User: The target is a DUF427 domain-containing protein from uncultured Shewanella sp.

Target sequence: MSELTQHYADIKPSSQHVQFMLDGVIVANSHQALILKEVSPKGEFPPVWYIPVGDIIGTYLDKTNLHTFCPIKGEASYYSMNVNGTVYDNIVWYYSDPLPPVAAIKGYVSFDLSRVSHSIIS

Starting nanobody, numbered sequentially like the target: QVQLQESGGGLVQAGGSLRLSCAVSGIPVSIAFMYWYRQAPGKQRELVAIIMIDGDIIYADSAKGRFTISRDNTKNTVYLQMDNLKPEDTAVYYCNAGISGDRYWGQGTQVTVSS

The two are predicted to dock like this:
């Protein structure tokens, strides 16, 4: 890898059953997660779980107008979640047209793990 | 009980068009992530398109520019308009709904594109 590829991601599937919770409420379950490990010039990021969009509980979701850009992933779109009357802004994201290095995350979402907790079931 | 029924498949010449329908009962399509998948003989099932609960659309690279997914909430039906069909589009096409962490599948509809 050249110096120009200091920003990269490695994606591996997981067969584990992962459950995501917000304020004690289950907001997603998946047996088809991907684990993304991202390295940038600023260092390695903590691993991030991506799950198929259909494994999230859609009744909690509110679309937002936030869009962000990652040079290796592309443009992210966001949802907030409303759980028991509490709004968690921009806590879910996805890439509808991910760039080639991370093409595998097409159709997947991820969560802000500083606010969303997760557990491996079994 | 949730049921998905695909229709609209058939035999078509290369360059032709087909419109697939997925009639859904038991849930409103407006609250589900709706998918089209396809599976050719001897191949793994692959994504074709997703329509998100907010109406945003994701296409597989093989579908972009030729296929259009849409949703009619009044008829509780999802469509896949397939234009400029090629022999490699020959497959069984499946509708799938994701809601509340559960996945529901239709039985599929055969699309055959002859050269």
């Amino acid at each position: 890898m050249s110096e120009l590829t200091q920003h990269y991601a490695d994606i591996k599937p997981s067969s584990q059953h992962v459950q995501f919770m917000l304020d004690g409420v289950i907001v997603a379950n998946s047996h088809q997660a991907l684990i993304l490990k991202e390295v940038s010039p600023k260092g390695e990021f903590p691993p991030v779980w991506y799950i198929p969009v259909g494994d999230i509980i859609g009744t909690y979701l509110d679309k937002t107008n936030l869009h962000t850009f990652c040079p290796i992933k592309g443009e992210a779109s966001y949802y907030s979640m409303n759980v028991n009357g509490t709004v968690y802004d921009n806590i879910v994201w996805y890439y509808s047209d991910p760039l080639p290095p991370v093409a595998a995350i097409k159709g997947y979402v991820s969560f802000d793990l500083s606010r969303v907790s997760h557990s491996i079931i079994s | 009980q949730v049921q998905l029924q695909e229709s609209g498949g058939g035999l078509v010449q290369a360059g032709g068009s087909l419109r697939l329908s997925c009639a859904v009962s038991g849930i409103p399509v407006s609250i589900a992530f709706m998918y089209w998948y396809r599976q050719a003989p001897g191949k793994q099932r692959e994504l074709v398109a997703i329509i998100m609960i907010d109406g945003d659309i994701i296409y597989a690279d093989s579908a972009k520019g030729r296929f259009t997914i849409s949703r009619d909430n009044t008829k509780n039906t999802v469509y896949l308009q397939m234009d400029n069909l090629k022999p490699e589009d020959t497959a069984v096409y499946y509708c799938n709904a994701g809601i509340s962490g559960d996945r529901y599948w239709g039985q599929g509809t055969q699309v055959t594109v002859s050269s």

Expert: All structures and outcomes here are computed predictions, and none has been confirmed by experiment.

User: What happens in the first round, with the binder's Ile50 to Asp in CDR2?

Expert: Predicted binding is far weaker. Ile50 packs against the target's Val53, and with Asp the binder has no reliable placement. Burying a charge against a hydrophobic side chain is probably costly, so Ile50 stays.

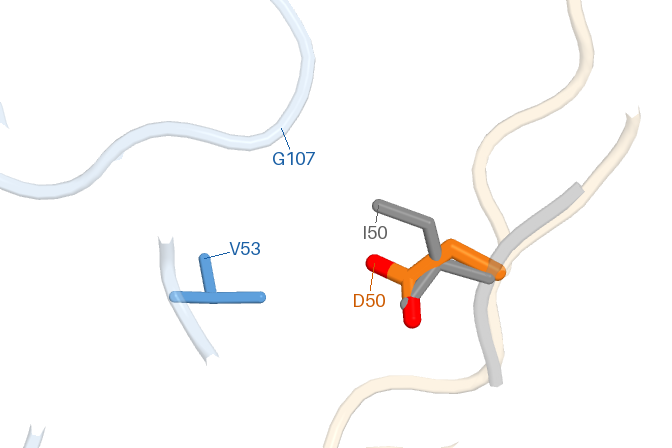
Ile50 to Asp, overlaid on the earlier pose near Val53 and Gly107, with the old side chain gray, the new one orange and target residues blue. The close-ups each come from a single predicted structure, whose polar contacts are dashed; the discussion ignores those that don't recur across predictions.

User: What about Ile99 to Phe, in CDR3?

Expert: Predicted affinity is much higher. Both side chains only graze the target's Gly54, so the contacts don't explain the gain. The mutation is carried into the best design so far.

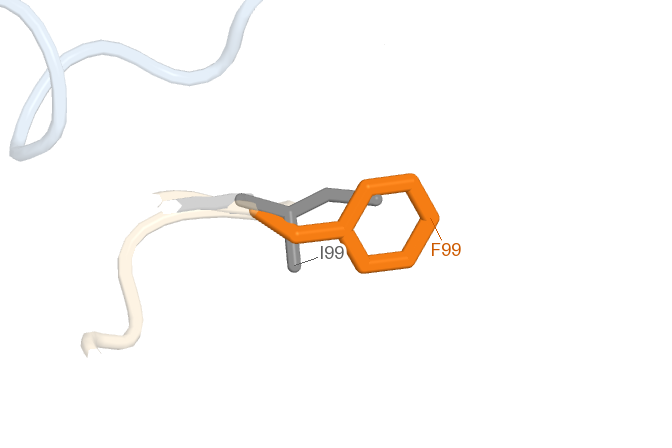
Ile99 to Phe, with no target residue near enough to draw.

User: And if that Phe99 goes to Leu?

Expert: It ranks lower than the best design so far. Leu makes the same faint contact with the target's Gly54. Phe outranks both aliphatic residues, perhaps because its ring helps shape the loop, and it stays.

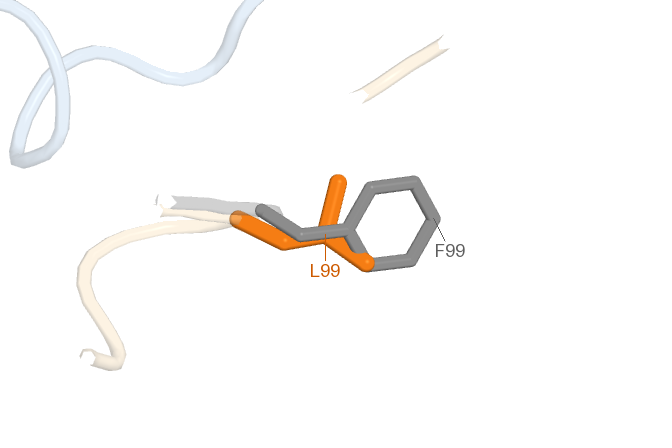
Phe99 to Leu, with no target residue in drawing range.

User: How does Ile57 to Thr, in CDR2, fare?

Expert: Predicted binding is improved, and the mutation is kept. The binder's Ile57 has no consistent contact with the target, while Thr just brushes the target's Ser96. A smaller, polar residue may suit this peripheral spot, though so light a touch explains little.

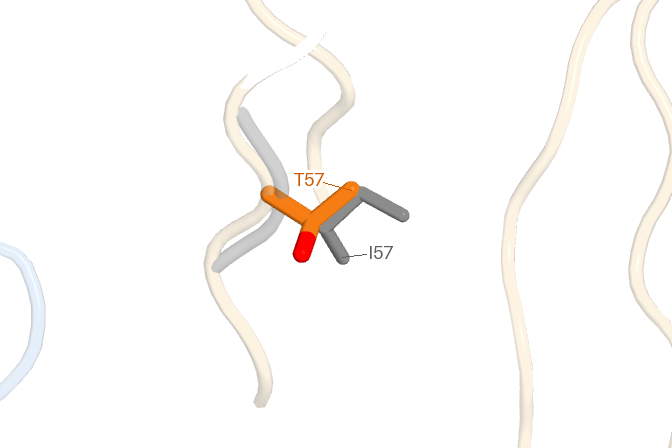
Ile57 to Thr, with no target residue close enough to appear.

User: What does the binder's Ile53 to Leu do?

Expert: It is predicted to weaken binding. Both isomers rest against the target's Gly58 and Leu61, so the contacts reveal no cause. Ile branches nearer the backbone and may fit this surface more closely.

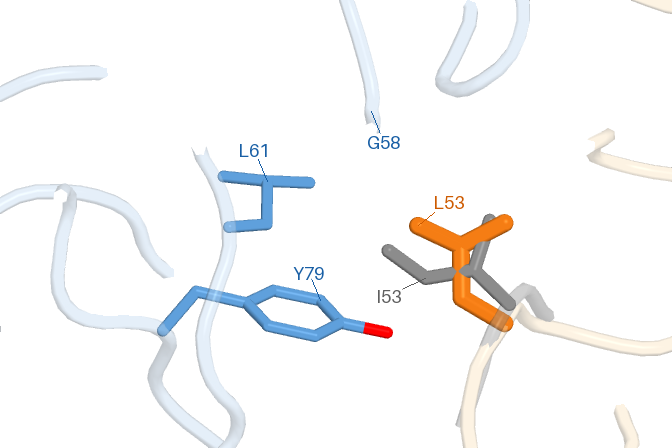
Ile53 to Leu beside the target's Gly58, Leu61 and Tyr79.

User: And Ile53 to Met?

Expert: Predicted affinity is far lower. Met holds on to the target's Gly58 but loses Leu61. Together with the Leu result, this suggests that shape matters here as well as hydrophobicity. Ile53 remains.

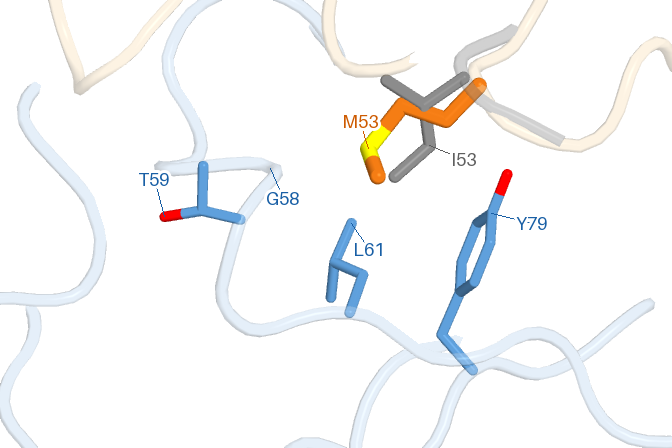
Ile53 to Met with the target's Gly58, Thr59, Leu61 and Tyr79.

User: Further along CDR2, what about Ile58 to Gln?

Expert: That ranks far lower. The binder's Ile58 lies against the target's Tyr94, Ser96 and Lys106. Gln keeps Ser96 and gains a hydrogen bond to the backbone of the target's Gly107, but gives up Tyr94 and Lys106. The new bond apparently cannot replace the lost packing.

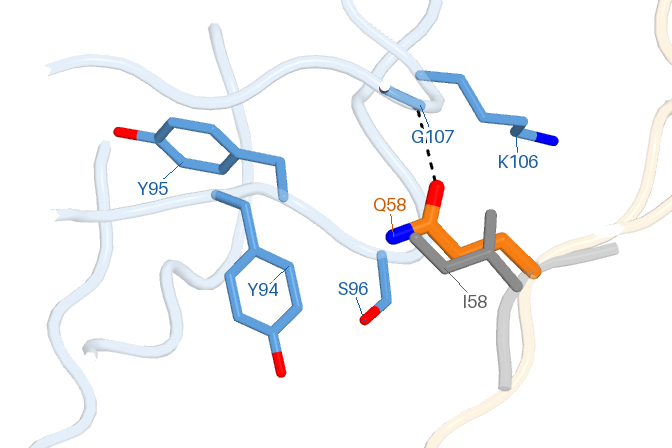
Ile58 to Gln among target residues including Tyr94, Ser96, Lys106 and Gly107.

User: How about Ile58 to Lys?

Expert: Predicted binding is greatly reduced. The packing of Ile58 gives way to a complex with no dependable arrangement. Lys would put a charge on the target's Tyr94 and close to its like-charged Lys106, which is probably unfavorable.

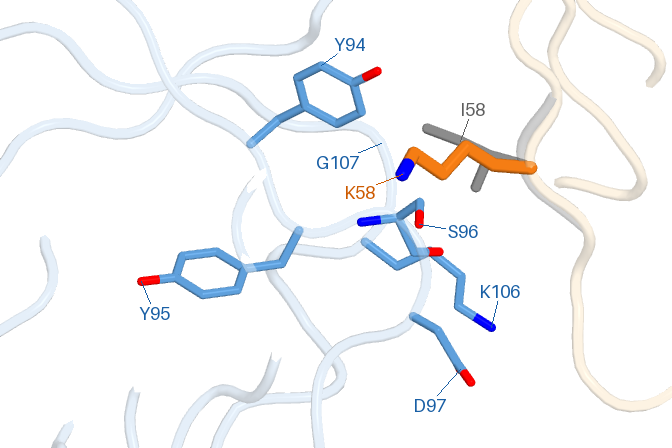
Ile58 to Lys, overlaid on the earlier pose near the target's Tyr94, Ser96, Asp97 and Lys106.

User: In CDR1, what comes of Phe33 to Leu?

Expert: Predicted binding is much weaker. Phe33 spreads over the target's Val53, Gly54, Ile56 and Leu61, and with Leu the binder's position becomes uncertain. Glycine leaves the backbone exposed, and a flat ring likely covers such a patch better than a smaller, branched side chain.

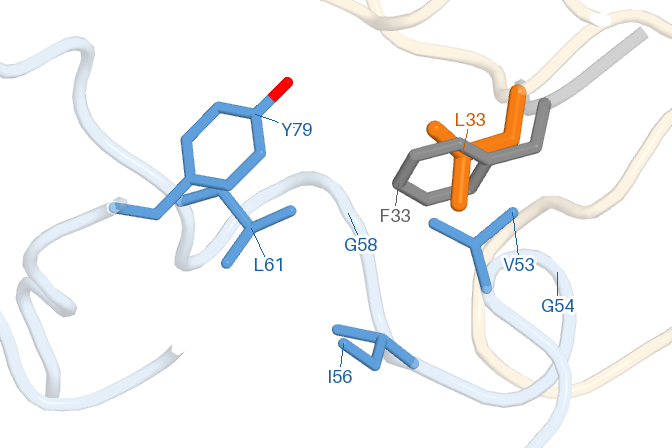
Phe33 to Leu facing target residues including Val53, Gly54, Ile56 and Leu61.

User: What about the binder's Tyr35 to Lys?

Expert: Predicted binding is essentially unchanged. Tyr35 packs on the target's Gly54 and hydrogen-bonds to its backbone, whereas Lys only skims Pro52, Val53 and Gly54. Meanwhile the binder's Arg103 gains a hydrogen bond to the target's Gln32 and packs against Pro52, which may offset the loss. The best design so far keeps Tyr35.

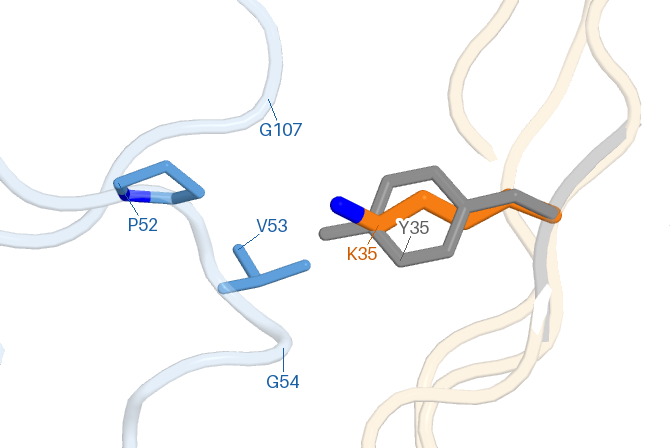
Tyr35 to Lys near the target's Pro52, Val53, Gly54 and Gly107.

User: What does Ile58 to Asp give?

Expert: Much lower predicted affinity. Where Ile packs on the target's Tyr94, Ser96 and Lys106, Asp leaves the binder without a convincing fit, even though it could in principle pair with Lys106. Gln, Lys and Asp all fare badly, which points to a need for nonpolar packing here.

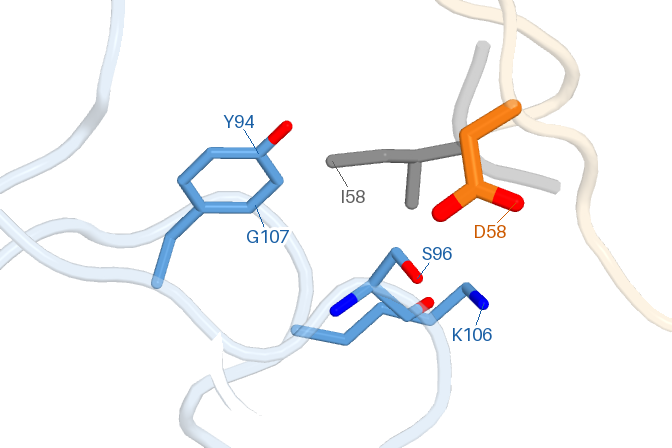
Ile58 to Asp with the target's Tyr94, Ser96, Lys106 and Gly107.

User: And Ile31 to Arg, in CDR1?

Expert: It ranks about level with the best design so far and is not kept. Ile31 packs on the target's Thr59, which Arg merely grazes. That contact probably contributes little, and the charge may be able to point into solvent.

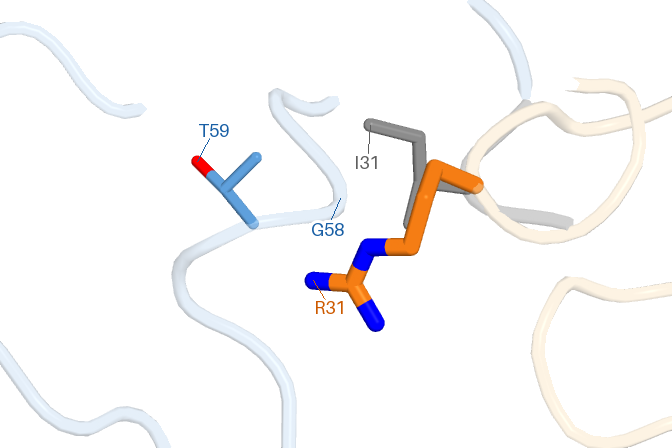
Ile31 to Arg beside the target's Gly58 and Thr59.

User: Back in CDR2, how does Met52 to Leu do?

Expert: Predicted binding is stronger, and this becomes the best design so far. Met contacts the target's Val53, Tyr79 and Tyr94, and Leu keeps Val53 and Tyr94. The binder's Phe33 shifts from the target's Ile56 to its Gly58, and the binder's Asp56 loses a hydrogen bond to Tyr94. Since contacts are lost, the gain may come from a more compact, less flexible side chain fitting better.

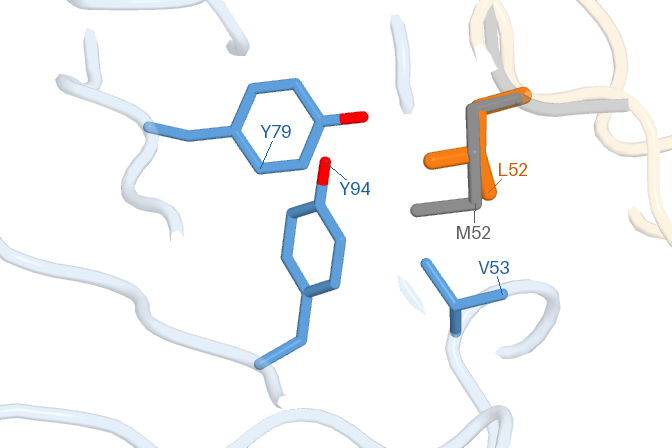
Met52 to Leu among the target's Val53, Tyr79 and Tyr94.

User: With Leu52 in place, what does Ile53 to Leu do?

Expert: Predicted binding is reduced again. This time Leu keeps the target's Gly58 but slips off Leu61, and the binder's Asp54 loses its hydrogen bond to the target's Tyr79. Ile seems the better shape with either neighbor, and it stays.

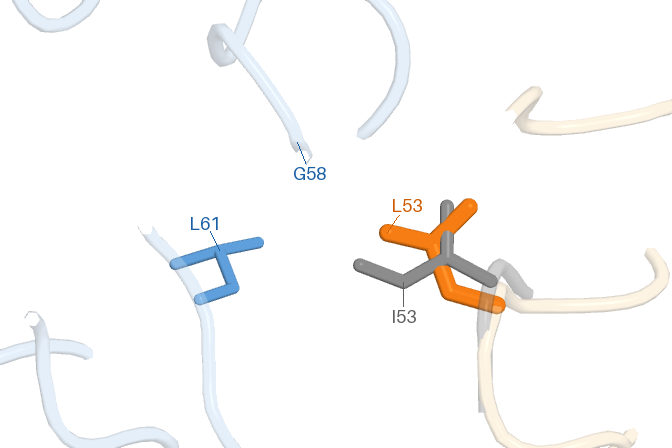
Ile53 to Leu next to the target's Gly58 and Leu61.

User: What about Tyr35 to Trp?

Expert: The mutation is predicted to weaken binding greatly. Trp packs on the target's Val53 and Gly54 but lacks Tyr's hydrogen bond to the Gly54 backbone. Lys also lacks that bond and is tolerated, so the bulk of the rigid double ring is the likelier problem.

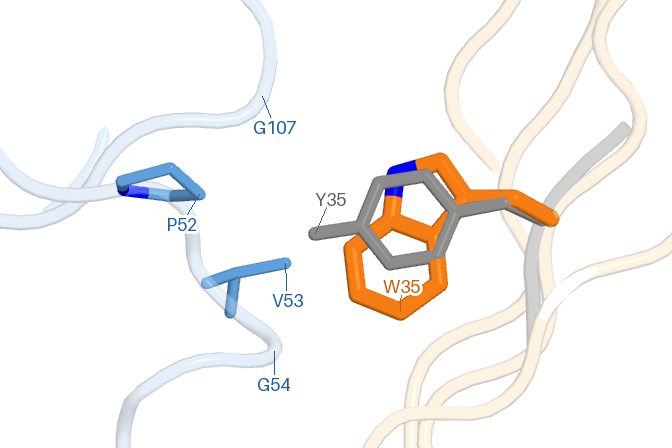
Tyr35 to Trp near the target's Pro52, Val53, Gly54 and Gly107.

User: And Leu52 to Tyr?

Expert: It ranks far below the best design so far. Tyr adds the target's Tyr79 to the Val53 and Tyr94 that Leu contacts, and the binder's Asp56 regains its hydrogen bond to Tyr94. However, the binder's Phe33 comes off the target's Gly58, and the binder's Ile58 comes off Tyr94. The ring may crowd its neighbors out of place, so Leu52 stays.

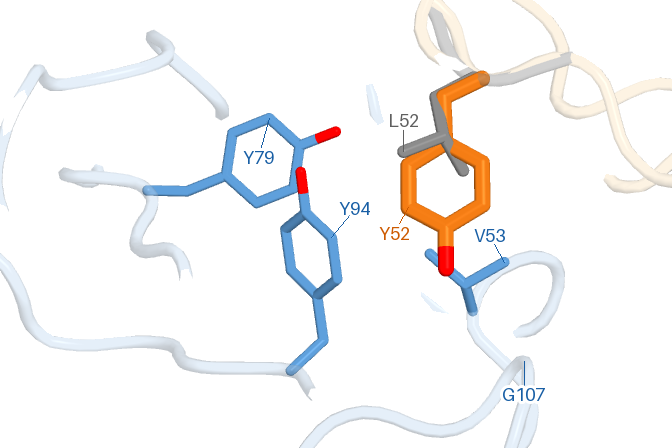
Leu52 to Tyr with the target's Val53, Tyr79, Tyr94 and Gly107.

User: In CDR3, what follows from Gly98 to Ser?

Expert: Predicted affinity drops sharply. Gly98 lightly touches the target's Gly54. Ser packs against it, while the binder's Tyr35 stops doing so. There may be no room for a side chain, or the loop may need glycine's backbone freedom.

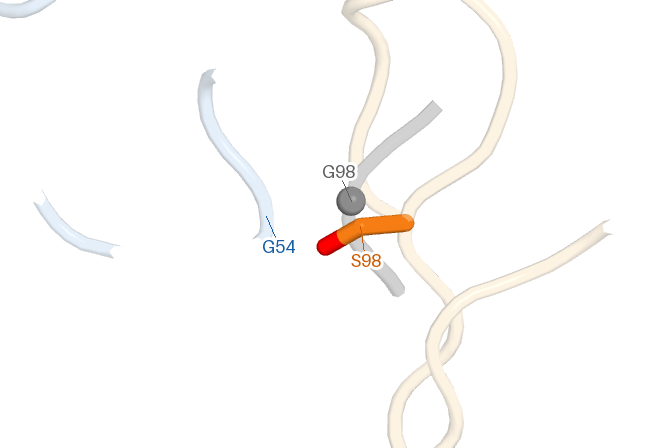
Gly98 to Ser beside the target's Gly54.

User: How does Phe33 to Leu fare alongside Leu52?

Expert: Predicted binding is far weaker here too. Phe33 now covers the target's Val53, Gly54, Gly58 and Leu61, and Leu again leaves the binder with no trustworthy placement. The ring appears to anchor the interface in both settings.

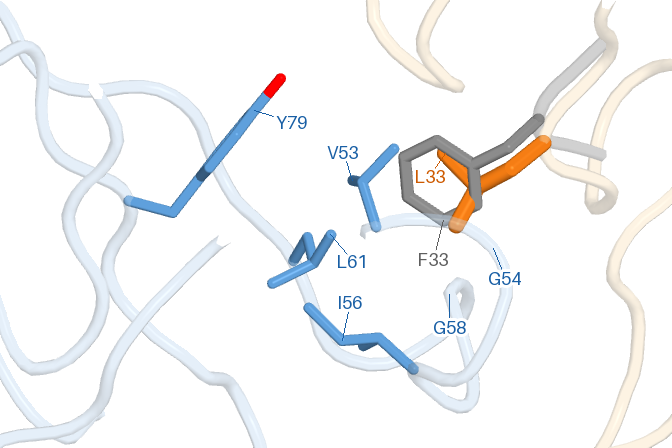
Phe33 to Leu facing target residues including Val53, Gly54, Gly58 and Leu61.

User: What about Ser100 to Arg, in CDR3?

Expert: Predicted affinity is lower, and Ser100 stays. Either residue makes only glancing contact with the target's Ile57. Arg adds size and charge without finding a partner, but the contacts offer no clear cause.

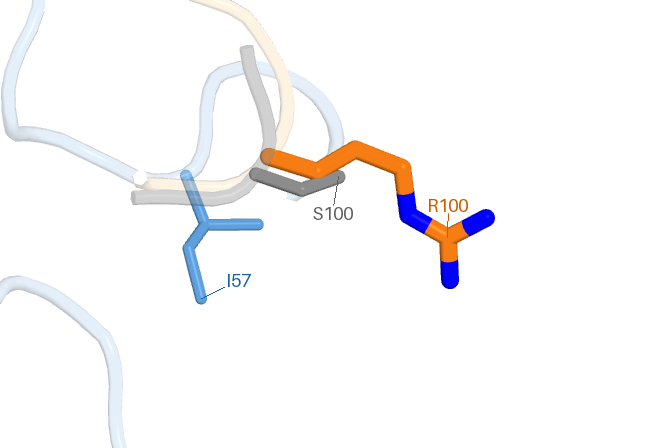
Ser100 to Arg near the target's Ile57.

User: Which design is best overall, and what does this target want from a binder?

Expert: The best carries Met52 to Leu, Ile57 to Thr and Ile99 to Phe. It ranks far higher than the start, and its interface is predicted with confidence.

Final sequence: QVQLQESGGGLVQAGGSLRLSCAVSGIPVSIAFMYWYRQAPGKQRELVAIILIDGDTIYADSAKGRFTISRDNTKNTVYLQMDNLKPEDTAVYYCNAGFSGDRYWGQGTQVTVSS

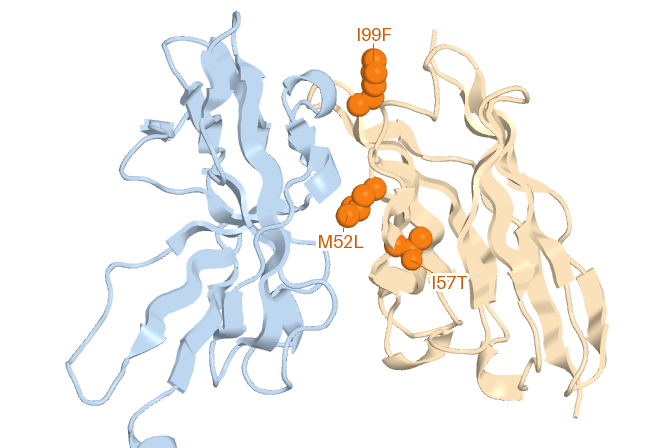
The final complex, with the target pale blue, the binder pale orange and side chains that differ from the start as orange spheres.

The predictions favor a closely fitted hydrophobic core over the target's Val53, Gly54, Gly58, Leu61 and Tyr94. On the binder, that means an aromatic ring at Phe33 and compact aliphatic side chains at Ile50, Leu52, Ile53 and Ile58. They also favor Gly98, Phe99 and Thr57, although these have little contact with the target. Position 31 tolerates Arg, and position 35 accepts Tyr or Lys.

Around the core, the binder's Asp54 and Asp56 form salt bridges with the target's Lys63. Its Asp61, Lys64 and Arg103 pair with the target's Lys106, Asp97 and Asp55, respectively. None of these binder residues is mutated, so their worth is untested.

The predictions disfavor charge at binder position 50, polar or charged residues at 58, larger rings at 35 and 52, Leu at 33 or 99, Leu or Met at 53, Ser at 98 and Arg at 100. They favor preserving the fit of the core over adding a contact that disturbs it.